# Mutating a nanobody against a thioredoxin-like fold protein

The target is a thioredoxin-like fold domain-containing protein from Candidatus Altarchaeales.

Target sequence: MVKLVLYTGTNCPKCPAAHGVVEEVANELGLVNGKDYVVKNIDDEEVMIEALQNQVASTPAIVINNEVAFIGDVPSKEELLKKLK

Starting nanobody sequence: EVQVVESGGGLVQPGGSLRLSCAASGFSFITVDVVIGWYRQAPGNQHERVAIINFNGVAFYPDSVKGRFTISRDNAKNTGYLQMNSLKSEDTAVYYCATIPNLRGRRITFYWGQGTQVTVSS

Every structure and binding outcome described here comes from computational prediction, not from measurement.

Trial 1. V35L, in the nanobody's CDR1 (numbering runs sequentially along each chain), reduces predicted binding. In the starting design, which serves as the template, V35 rests against the target's helical residues M48 and L52. Leucine is also hydrophobic but reaches further, so it may crowd the helix. The variant cannot be placed reliably on the target, and valine stays.

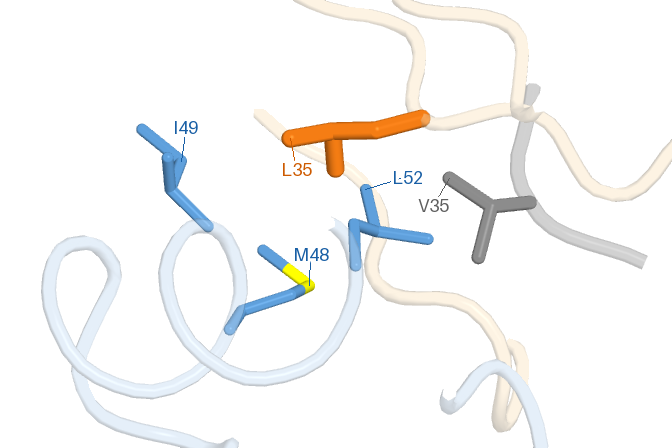
V35L beside target M48, I49 and L52, with the old side chain gray, the new one orange and target residues blue. Here and below, any dashes link polar atoms that lie close in one sampled model; a bond that most other predictions lack is treated as absent in the text.

Trial 2. F60R+R107L is disfavored by the calculation. F60 in CDR2 lies across target D43, D44, E45 and M48, whereas R107 in CDR3 only grazes target Q55. Losing the broad aromatic contact is a plausible cause, but the variant has no dependable binding mode, and the two effects cannot be separated.

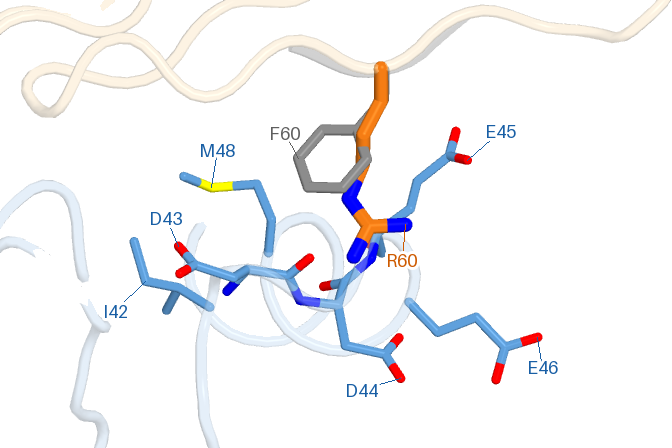
F60R overlaid on the template's pose, near target D43, D44, E45 and M48.

Trial 3. With R104H, predicted affinity falls. This CDR3 arginine has no consistent partner on the target, and the histidine variant's placement is uncertain. The mutation shortens the side chain and largely removes its charge, but the contacts do not explain the loss.

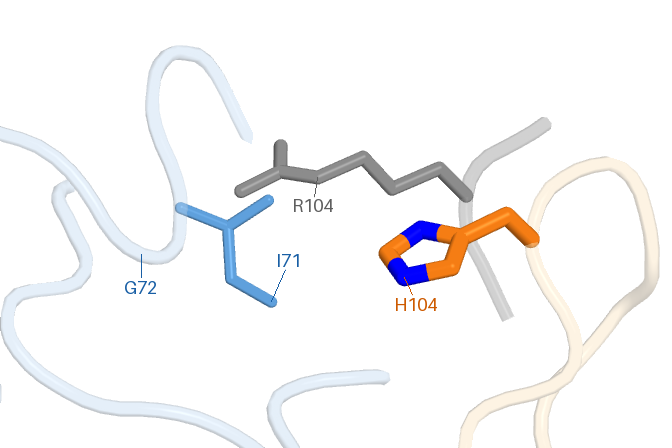
R104H with target I71 and G72.

Trial 4. F60N lowers predicted affinity. Here the CDR2 phenylalanine changes alone, and no trustworthy complex emerges. A small polar amide probably cannot replace the flat surface that the ring presents to target M48 and the D43 to E45 stretch.

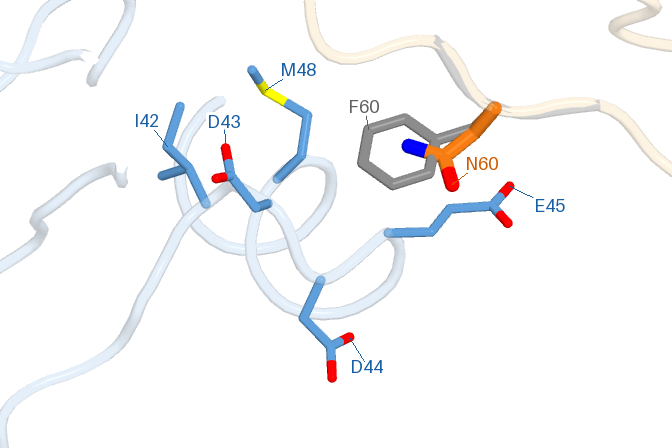
F60N superimposed on the template's pose, beside target D43, D44, E45 and M48.

Trial 5. Predicted binding is reduced by V58S+R107H. V58 in CDR2 leans on target D43, and R107 brushes target Q55. Serine offers less packing surface than valine, which could matter, although the variant's contacts are unresolved and either mutation might be responsible.

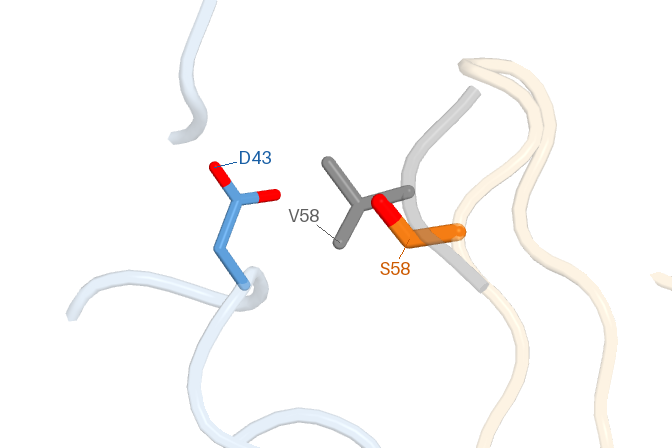
V58S next to target D43.

Trial 6. The calculation disfavors N102I+I108N, both in CDR3. N102 touches target A57 and hydrogen-bonds to S58, while I108 lies along target Q55, V56 and A57 and makes a backbone hydrogen bond to Q55. The variant finds no clear orientation. Losing the polar amide at 102, the nonpolar surface at 108, or both may loosen this loop's hold.

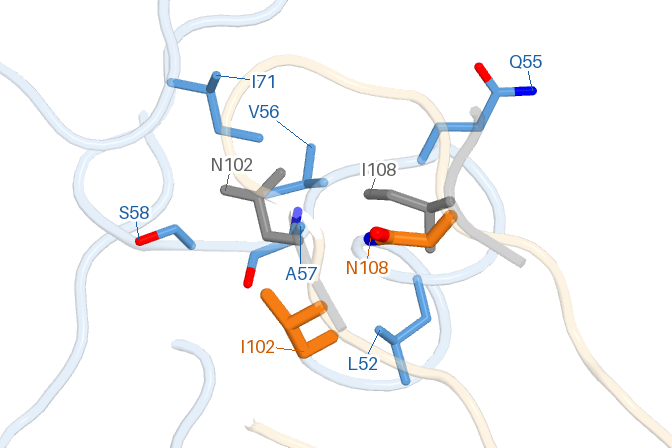
N102I and I108N along target Q55, V56, A57 and S58.

Trial 7. R107D reduces predicted binding and leaves the complex poorly defined. The arginine's marginal contact with target Q55 hardly accounts for this. One possibility is that reversing the charge is unwelcome at a site that already carries several acidic residues.

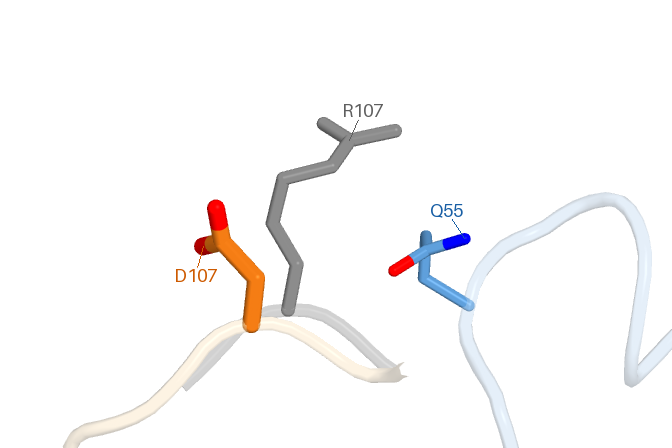
R107D overlaid on the template's pose, near target Q55.

Trial 8. Predicted affinity falls with R107Y. A neutral aromatic ring replaces the flexible, positive side chain near target Q55, and no reliable new contacts can be assigned. Charge repulsion therefore cannot explain every loss at this position, and side-chain shape may also count.

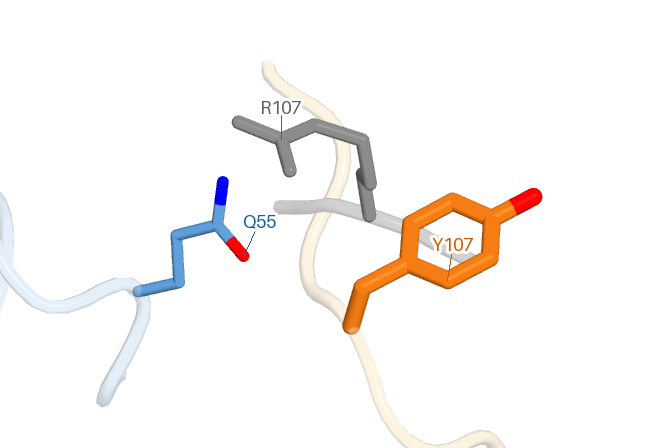
R107Y beside target Q55.

Trial 9. F60A+R107H is disfavored by the calculation. Alanine removes the ring covering target D43 to E45 and M48, while histidine alters the light contact with target Q55. The variant's position is uncertain. The result agrees with F60N, though the second mutation may contribute.

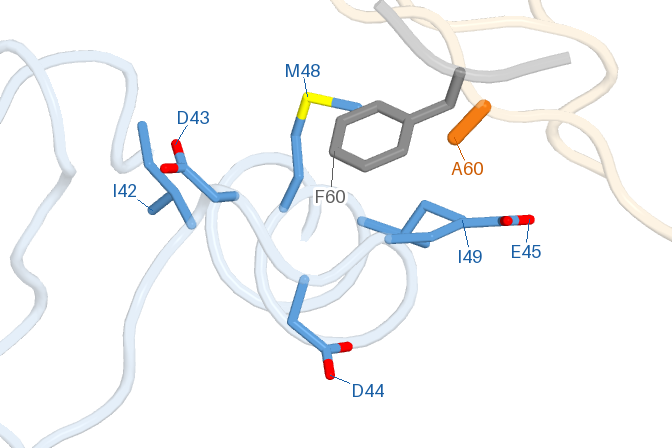
F60A facing target D43, D44, E45 and M48.

Trial 10. N54D lowers predicted affinity. N54 in CDR2 sits against target I42 and M48 and hydrogen-bonds to both the I42 backbone and D43. Aspartate has nearly the same shape but lacks the amide's hydrogen bond donor, and its charge probably repels target D43. No convincing complex results, and the starting design remains the template.

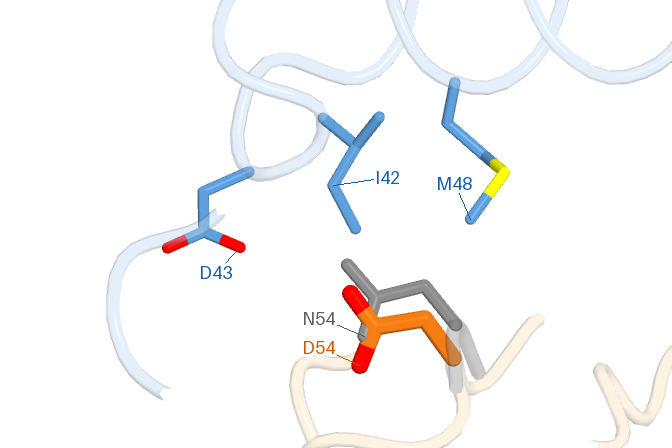
N54D superimposed on the template's pose, with target I42, D43 and M48.

Trial 11. P101A greatly improves predicted binding. The CDR3 proline has no persistent target contact, and alanine only just reaches target A57, so the effect appears indirect. The neighboring N102 trades packing against target A57 for hydrogen bonds to the backbones of Q55 and A57, and binder N56 gains a hydrogen bond to target D43. Binder V35 and N54 lose their packing with target L52 and M48, respectively. Removing proline's backbone constraint plausibly lets the loop align its polar groups better. This variant becomes the template.

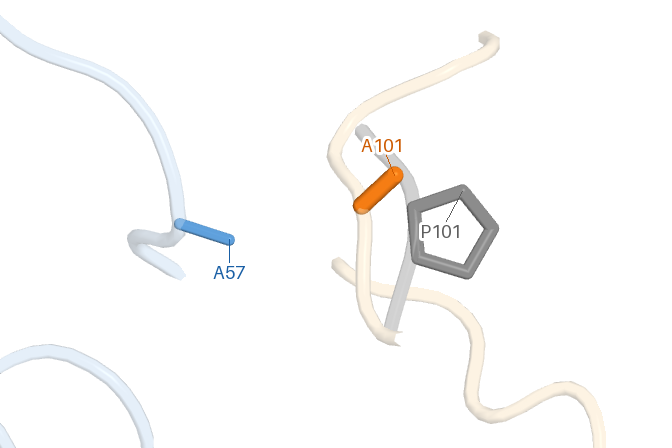
P101A near target A57.

Trial 12. With N56R+F60S, predicted affinity falls sharply. These CDR2 mutations remove the amide bonded to target D43 and the ring spanning target D43 to E45 and M48. Arginine might seem suited to an acidic patch, but the pair yields no credible binding mode, and the cost of each mutation is unknown.

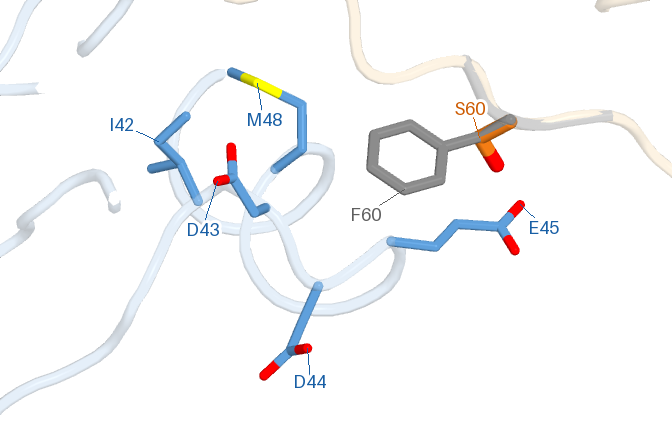
F60S overlaid on the template's pose, beside target D43, D44, E45 and M48.

Trial 13. F55L is favored by the calculation. In the template, this CDR2 phenylalanine contacts target S58 and T59, whereas leucine settles against target I42. Binder N54 regains its contact with target M48, although I108 loses those with target L52 and A57. The smaller aliphatic side chain may fit more comfortably beside the target's isoleucine. F55L joins P101A in the template.

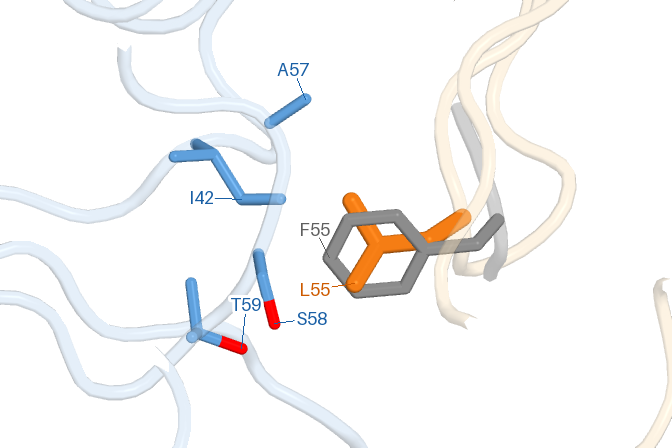
F55L among target I42, A57, S58 and T59.

Trial 14. Predicted affinity rises with Y61F+I108A. Position 61 in CDR2 only skims target E45, with or without its hydroxyl. In CDR3, A108 still contacts target Q55 and V56, and its backbone hydrogen-bonds to that of Q55. Binder R107 now rests on target Q55 and forms a salt bridge with E67, while binder R106 loses a hydrogen bond to the target's A69 backbone. A smaller residue at 108 may let the loop shift, but neither mutation is tested alone. Both are carried forward.

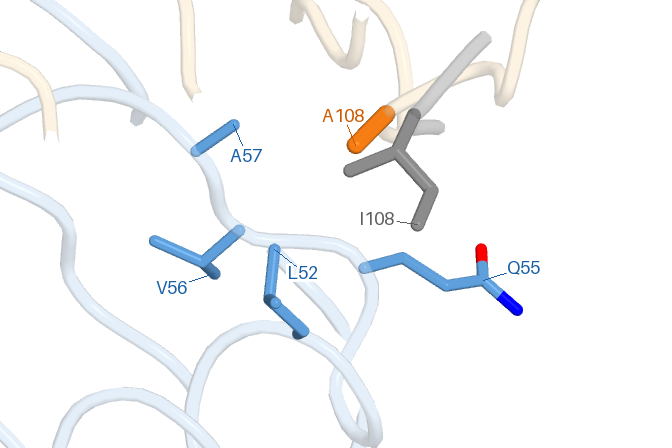
I108A with target L52, Q55, V56 and A57.

Trial 15. R107H leaves predicted binding essentially unchanged. Histidine keeps the contact with target Q55 and exchanges the salt bridge to E67 for packing against V68. The new contact may offset the lost one, suggesting that the salt bridge is dispensable in this setting. The template retains arginine.

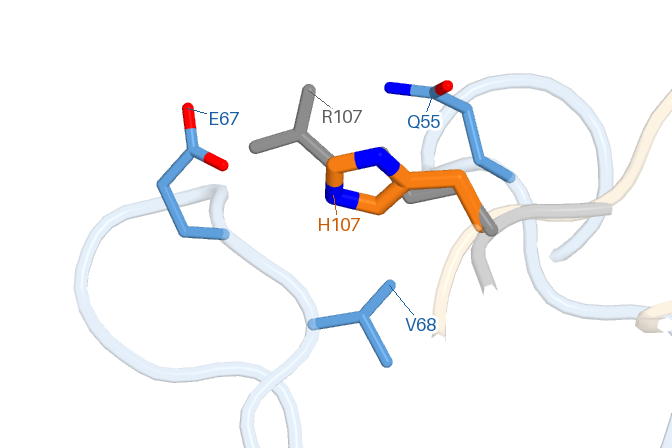
R107H beside target Q55, E67 and V68.

Trial 16. N102L is strongly disfavored by the calculation. In the template, N102 hydrogen-bonds to the target backbone at Q55, A57 and S58 and touches I71. Leucine is similar in size, but its side chain cannot make hydrogen bonds, and the variant has no well-defined placement. Leaving those backbone groups without a partner is the likely cost.

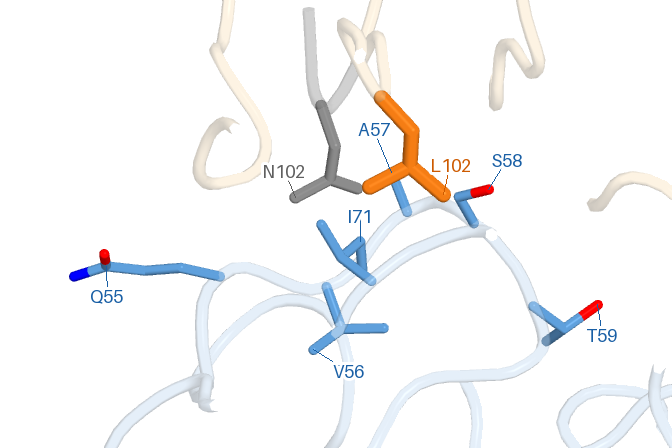
N102L superimposed on the template's pose, near target Q55, A57, S58 and I71.

Trial 17. N56V+R107N greatly reduces predicted binding. Valine cannot reproduce the hydrogen bond from N56 to target D43, and asparagine at 107 cannot form the salt bridge to target E67. Because R107H gives up that bridge without penalty, position 56 is the likelier cause, but the variant's contacts are unresolved and the pairing prevents a firm answer.

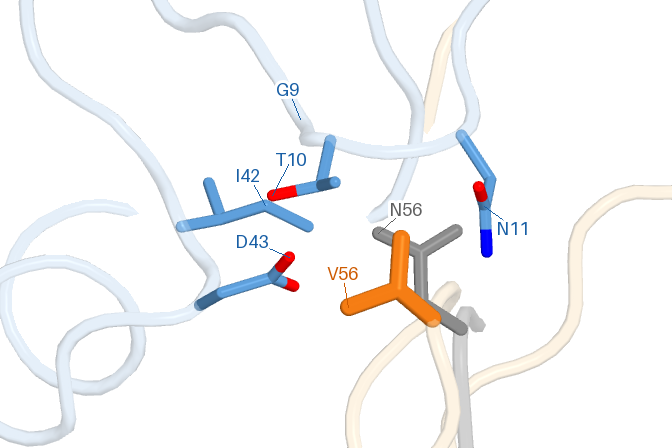
N56V overlaid on the template's pose, with target N11, I42 and D43.

Trial 18. Predicted affinity falls steeply with I52W. This CDR2 isoleucine makes only glancing contact with target M48 and L52. Tryptophan could in principle bury more of that hydrophobic surface, yet no reliable complex is obtained. Its bulky double ring probably needs more room than the helix allows.

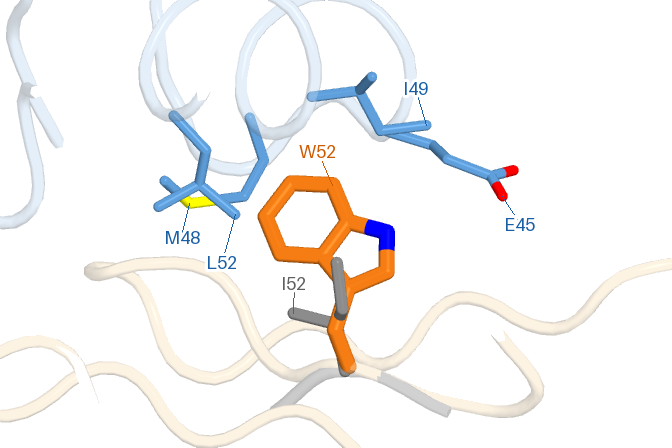
I52W facing target E45, M48, I49 and L52.

The best design overall is the template from trial 14, P101A+F55L+Y61F+I108A. Its predicted binding is much improved over the start, and its interface is modelled with confidence.

Final nanobody sequence: EVQVVESGGGLVQPGGSLRLSCAASGFSFITVDVVIGWYRQAPGNQHERVAIINLNGVAFFPDSVKGRFTISRDNAKNTGYLQMNSLKSEDTAVYYCATIANLRGRRATFYWGQGTQVTVSS

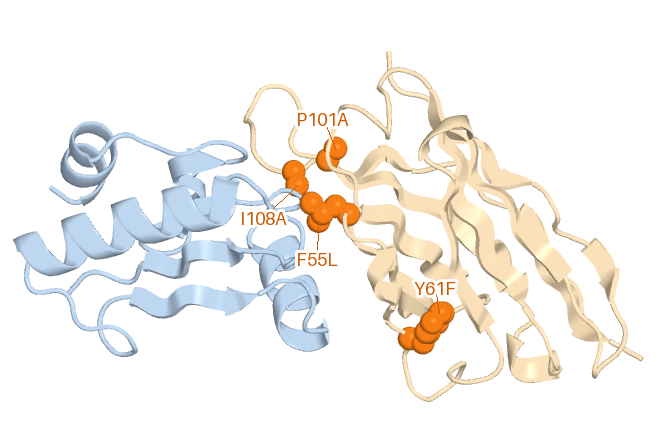
The whole final complex, with the target pale blue, the nanobody pale orange and the side chains that differ from the start as orange spheres.

Along the target's I42 to L52 stretch, the predictions favor closely fitted hydrophobic groups mixed with hydrogen bond donors. Binder N54 and N56 offer neutral amides to target D43, V58 packs beside it, and aromatic F60 covers target D43 to E45 and M48. Framework R49 supplies a positive charge for target E45. Modest aliphatic residues suit the nonpolar patches, with binder L55 on target I42, V35 on target M48 and L52, and I100 on target L52.

At the target's Q55 to S58 loop, the predictions favor hydrogen bonds from binder D33, N102 and the backbone of residue 108. Alanine is strongly preferred to proline at binder position 101, and a small side chain suffices at 108. In the final design, position 107 accepts arginine or histidine, whereas aspartate and tyrosine are disfavored in the starting one. The calculations argue against extra bulk at binder positions 35 and 52, a negative charge at 54, loss of the ring at 60, histidine at 104, and a hydrophobic replacement for N102.